Researcher: The target is a bacterial DUF1330 domain-containing protein: MAAYMILDIEVTDPVGFERYTQLAPHALTAYGGSCVARGGRTETLEGDWVPNRLVILECPDVARAKQWLESPEYREARGLRRQSATTNIVVIDGVA

The starting binder is a nanobody, numbered sequentially along its chain: EVQLVESGGGLVQAGGSLRLSCVASGITINFEFAAWYRQPPGNERDWVATIFGDSTYYADSVKGRFTVSRDNAKNTLYLQMNSLEPEDTATYYCWDDYELIWGQGTLVTVSS

The predicted pose of the binder on its target:
Amino acid sequence: MAAYMILDIEVTDPVGFERYTQLAPHALTAYGGSCVARGGRTETLEGDWVPNRLVILECPDVARAKQWLESPEYREARGLRRQSATTNIVVIDGVA
Amino acid sequence: EVQLVESGGGLVQAGGSLRLSCVASGITINFEFAAWYRQPPGNERDWVATIFGDSTYYADSVKGRFTVSRDNAKNTLYLQMNSLEPEDTATYYCWDDYELIWGQGTLVTVSS
């Protein structure tokens, strides 16, 4: 059953974050993940939430998502992201 | 599929100017988060300029001489290069965050 990660990213250093975006896909692919949505324009349809940069990732399951996040392959990218942005990350099991 | 195509490169004398263009094909993108890089012959790709929202950022080596801009009506990212120096000789690439895509590159040669 697929799992989905939702990242809400407030970019504080766009130049530094640019490097992160170029490095990060390698580690995700290594753990069977793929990007479903990345930094597209968001539109609030109801309520007051105006998200920052939203990213939605798909992984084979929650365990793989957690392994990716803590992986040696992602470590450099994670460091770059933390230096250039403030991020909230959640993971949820998909349906069927 | 979205593709980026750079153009406007060529041979120019030192002190001259060029304007590079990068056009997105396949769909319209707004270049909200985009950049220019360059790769000098035999060297690694270096960052040149970034546009993020209404803000622009430049490498120290090009600050004051180069200007990045966009024209969403034309689906185009630009790099205006003034006061060119031989050290600016490189293949120039555009990049966009929309699908993490790169262009094919356009060669700029600055002769002394």

How does it sit?

Modeller: All structures and binding changes here are computed, not measured. The nanobody covers a helical stretch of the target. Binder W47, F52 and Y57 meet a nonpolar patch of target V11, P14 and V15. Binder F33, Y37, T50 and W95 surround target E18, while Y37 and W102 reach target Q22. In CDR3, D97 forms a salt bridge with target R53, and L100 lies against target T21 and R38.

Researcher: Does the mutant with Y57→F and W95→F bind better or worse?

Modeller: Better, by prediction, so it becomes the reference, our best design so far. In CDR2, F57 keeps target P14 and V15, which apparently need no hydroxyl. The smaller CDR3 ring at 95 moves from target E18 to Q22, and binder D97 gains a hydrogen bond to target T21. Either mutation could be responsible.

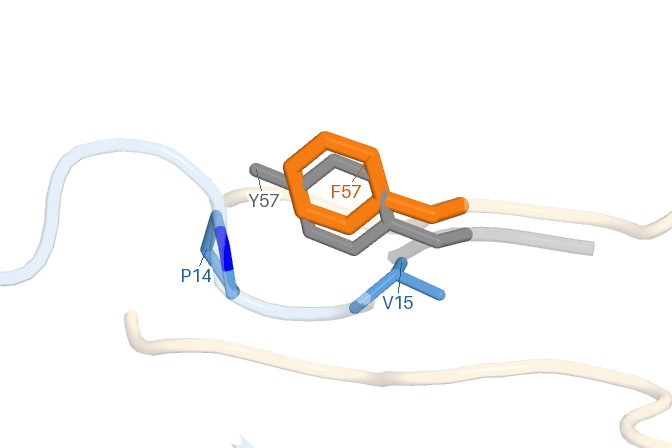
Y57→F beside target P14 and V15, with the old side chain gray, the new one orange and target residues blue. In every panel, a dashed line is a polar contact in that particular model; a bond that most other predictions lack is treated as absent in the text.

Researcher: What do F33→W and Y98→D do to affinity?

Modeller: They lower predicted affinity. In CDR1, W33 gains target V11 and R53 but loses E18. D98 forms a salt bridge with target R53, yet binder D97 loses target T21 and ends up close to E18. Repulsion between those acids may contribute.

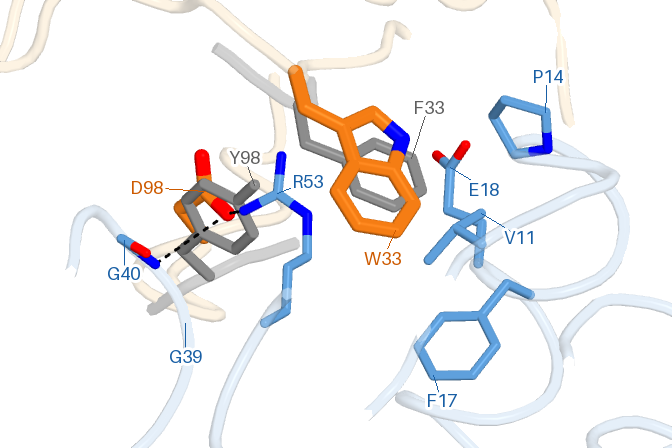
F33→W and Y98→D with target V11, F17, E18 and R53.

Researcher: Do T50→R and D97→Y reduce the binder's hold?

Modeller: Yes, the predicted hold is greatly reduced, and no reliable pose emerges. T50 hydrogen-bonds to target E18 in the reference, and D97 engages target T21 and R53. Arginine might seem to suit E18, but both replacements are much bulkier and may not fit.

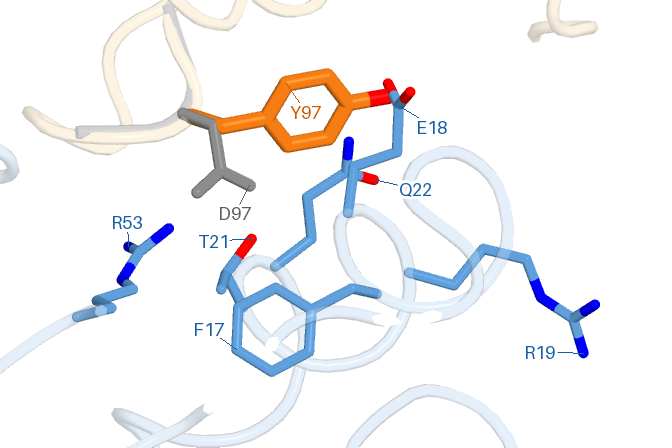
D97→Y laid onto the earlier pose, near target E18, T21 and R53.

Researcher: What would you expect from F33→L with A35→N?

Modeller: Probably much weaker binding, as the model cannot place the nanobody with confidence. F33 covers target P14, F17 and E18 in the reference, while nearby A35 only grazes E18. A larger, polar residue at 35 may be awkward, but the two effects are not separated.

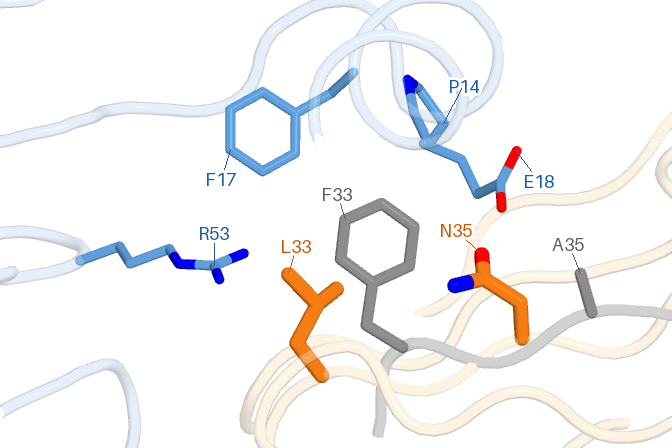
F33→L and A35→N with target P14, F17 and E18.

Researcher: Is the mutant with D97→A and Y98→D a weaker or stronger partner?

Modeller: Stronger, the prediction says, and it becomes the reference. D98 takes over the salt bridge to target R53 and keeps the backbone hydrogen bond to R38. Binder A35, Y37 and F95 close around target E18, although T50 lets go. Y98→D also appears in the poorer mutant that keeps D97, so removing the acid near E18 plausibly helps.

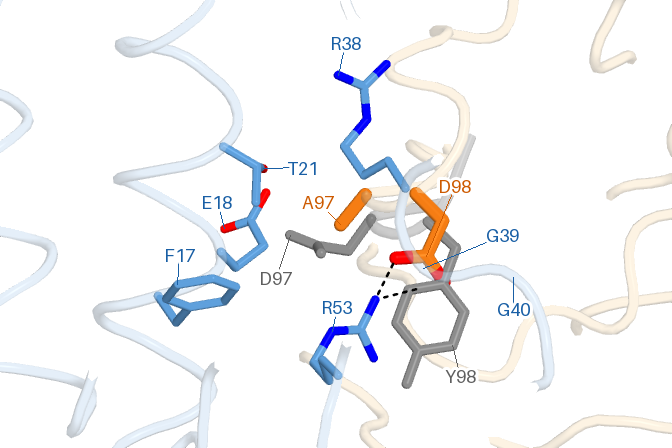
D97→A and Y98→D with target E18, T21, R38 and R53.

Researcher: Would F33→N and F52→P loosen the hold?

Modeller: Yes, it is predicted to loosen sharply, with no dependable pose. The mutant gives up the ring at 33 against target F17 and E18, and the CDR2 ring against target V11 and P14. Asparagine offers little nonpolar surface, and proline may distort the loop.

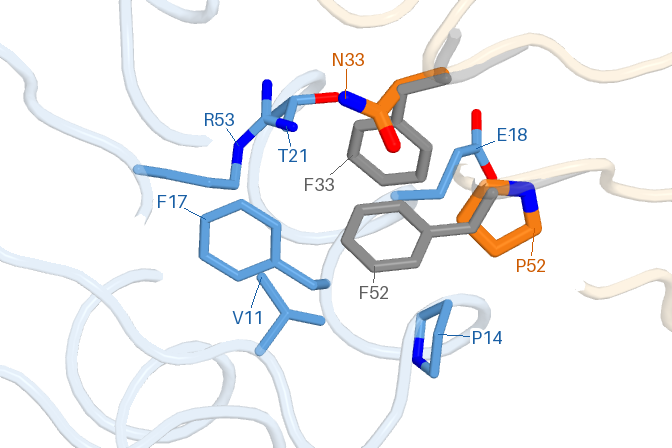
F33→N and F52→P laid onto the earlier pose, near target V11, P14, F17 and E18.

Researcher: Is binding better or worse with F57→W and F95→Y?

Modeller: Neither, it is predicted to be about the same, so the reference stays. W57 covers the same target P14 and V15. Y95 keeps target E18 and Q22 and adds a hydrogen bond to T21, without evident net benefit.

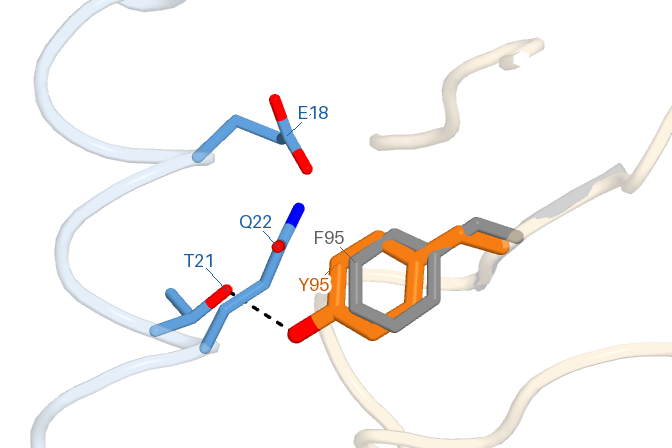
F95→Y with target E18, T21 and Q22.

Researcher: How do A35→I and F95→L affect affinity?

Modeller: They lower computed affinity a great deal. Both residues still touch target E18, but L95 no longer reaches Q22. That modest change hardly explains so large a drop. Crowding by the branched isoleucine or loss of the flat ring could matter.

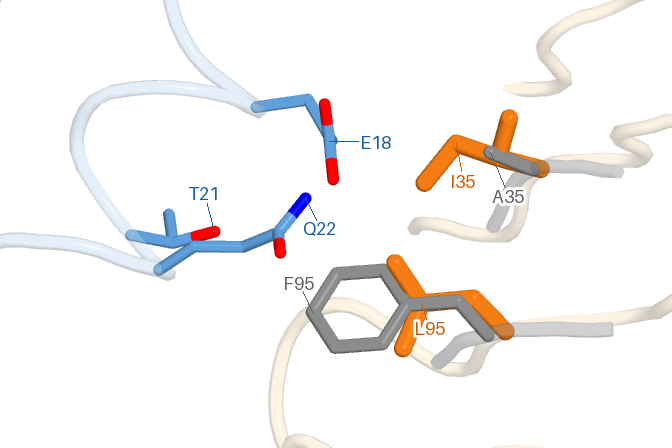
A35→I and F95→L with target E18, T21 and Q22.

Researcher: Is the hold reduced by F57→W with L100→G?

Modeller: Yes, severely in the prediction, which settles on no convincing pose. W57 is tolerated alongside Y95, so suspicion falls on G100. It removes the CDR3 side chain lying against target T21 and R38 and may make the loop floppier.

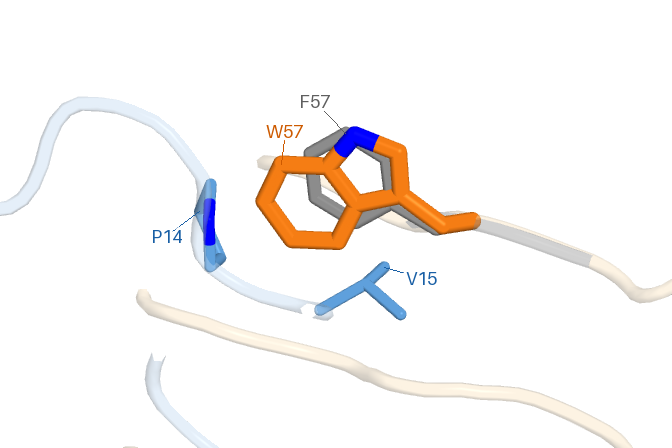
F57→W laid onto the earlier pose, beside target P14 and V15.

Researcher: What should F57→Y and D98→Y do to binding strength?

Modeller: Probably weaken it greatly, since the modelled placement becomes unreliable. Both restore starting residues, but with alanine now at 97, no acid remains at either position to pair with target R53. That seems a likelier cause than the hydroxyl returning beside target P14 and V15.

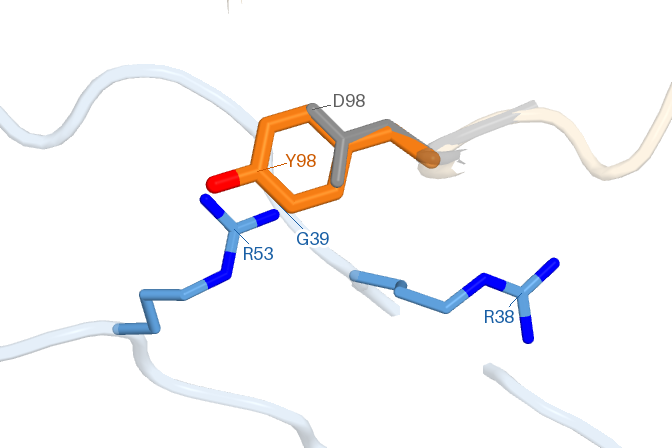
D98→Y laid onto the earlier pose, near target R38, G39 and R53.

Researcher: Do A35→Y and L100→N make a weaker or stronger partner?

Modeller: Weaker, it appears from the model, and the pose shifts. Y35 hydrogen-bonds to the target backbone at P14 and E18, while N100 trades target T21 and R38 for a hydrogen bond to Q22. Binder F33 and Y37 lose contact with E18, and Y37 loses its bond to Q22. The new bonds seem not to repay the disrupted fit.

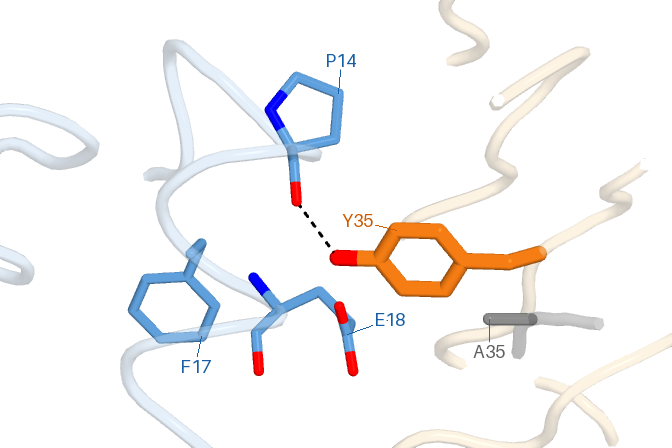
A35→Y with target P14, F17 and E18.

Researcher: Would you expect F95→S and L100→G to loosen the hold?

Modeller: Yes, the computed hold loosens. S95 hydrogen-bonds to target E18 but gives up the ring's packing against E18 and Q22, and G100 only brushes target R38. Lost nonpolar surface is a plausible cause. The contacts do not explain why this fares less badly than the other G100 mutant.

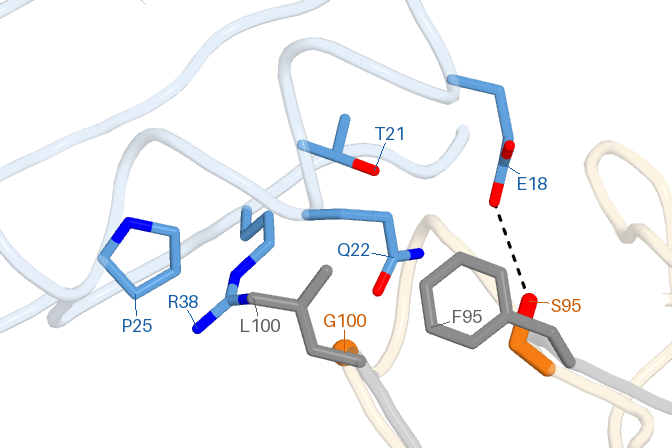
F95→S and L100→G with target E18, T21, Q22 and R38.

Researcher: Does the mutant with N30→Y and F33→L bind better or worse?

Modeller: Predicted binding improves, making this the reference. In CDR1, N30 has no stable partner, whereas Y30 rests against target R41, and aromatic rings often suit arginine. L33 keeps target F17 and E18. Leucine is evidently acceptable here, which points to A35→N in the earlier pairing, although Y30 could be offsetting a cost.

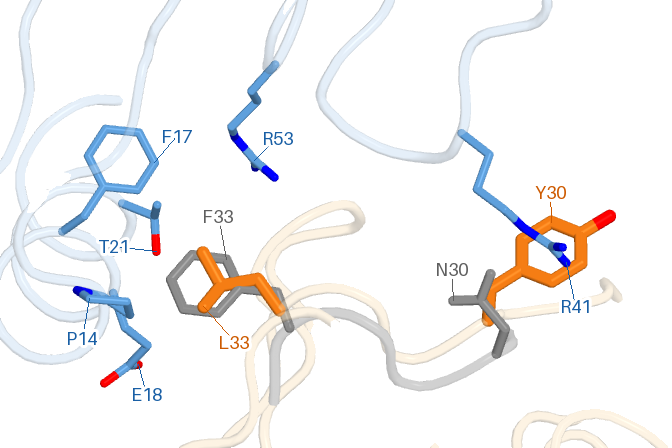
N30→Y and F33→L with target F17, E18 and R41.

Researcher: What happens to affinity with F52→L and F95→W?

Modeller: Predicted affinity falls. L52 still meets target V11 and P14, and W95 adds hydrogen bonds to target E18 and T21, so the contacts do not explain the loss. Leucine may cover the patch less well, or tryptophan may be too large, consistent with the earlier gain when 95 shrinks to phenylalanine.

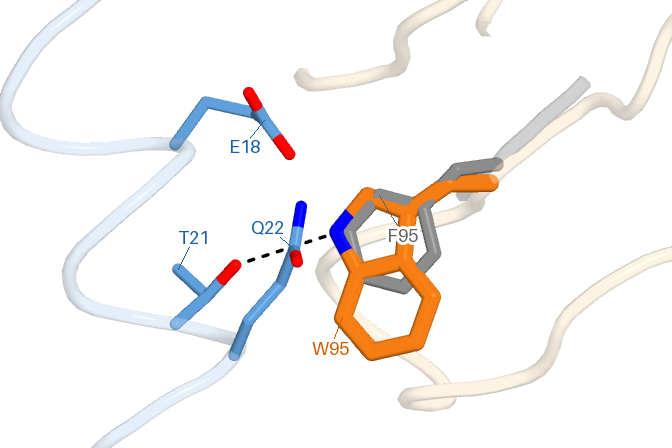
F95→W with target E18, T21 and Q22.

Researcher: Do A97→E and E99→A reduce the hold?

Modeller: Yes, the modelled hold drops steeply, leaving no trustworthy pose. In the reference, A97 sits against target T21, while E99 only skims R38. Glutamate at 97 would bring bulk and negative charge near target E18, though losing the charge at 99 may also count.

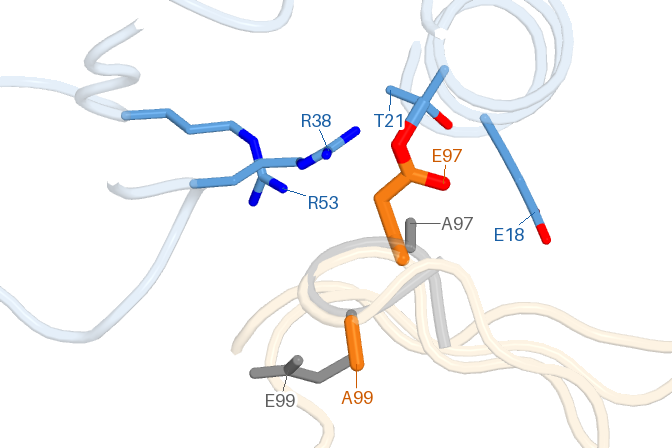
A97→E and E99→A with target E18, T21, R38 and R53.

Researcher: What would you expect of A97→T with E99→Q?

Modeller: Probably weaker binding. T97 still touches target T21 and Q99 still skims R38, but binder L33 loses target E18 and L100 loses P25. The branched threonine may nudge the interface apart, or neutralizing 99 may weaken attraction to R38.

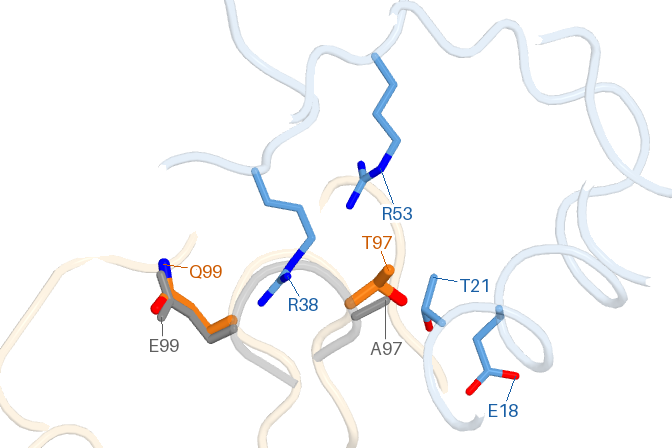
A97→T and E99→Q with target E18, T21, R38 and R53.

Researcher: Which design is best overall?

Modeller: The one carrying N30→Y, F33→L, Y57→F, W95→F, D97→A and Y98→D. It has a confidently modelled interface and is predicted to bind far better than the start: EVQLVESGGGLVQAGGSLRLSCVASGITIYFELAAWYRQPPGNERDWVATIFGDSTFYADSVKGRFTVSRDNAKNTLYLQMNSLEPEDTATYYCFDADELIWGQGTLVTVSS

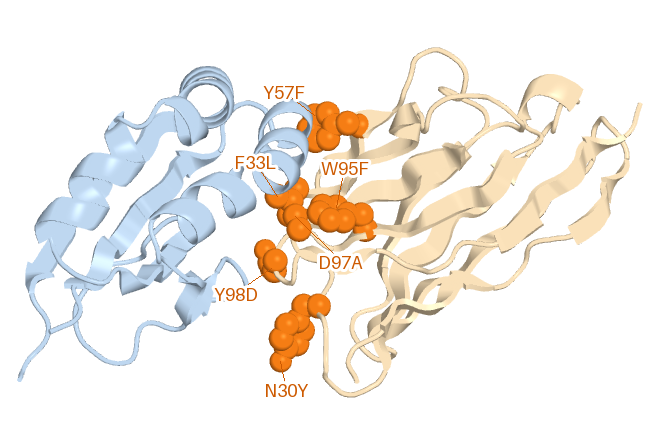
The final complex, with the target pale blue, the binder pale orange and side chains differing from the start as orange spheres.

Researcher: So what does this target want from a binder?

Modeller: The predictions favor nonpolar cover along its helical face, though paired mutations leave individual credit uncertain. Binder W47, F52 and F57 cover target V11, P14 and V15. Leucine or phenylalanine at 33 meets target F17 and E18, and phenylalanine, or perhaps tyrosine, at 95 spans E18 and Q22. Binder Y37 hydrogen-bonds to both, and W102 rests against Q22.

Around the target's arginines, they favor binder Y30 against R41, D98 paired with R53, and L100 against R38, T21 and P25. Alanine fares best at binder positions 35 and 97. The changes to avoid are added bulk at either, an acid at 97 near target E18, leaving target R53 without an acidic partner, and giving up nonpolar packing for extra hydrogen bonds.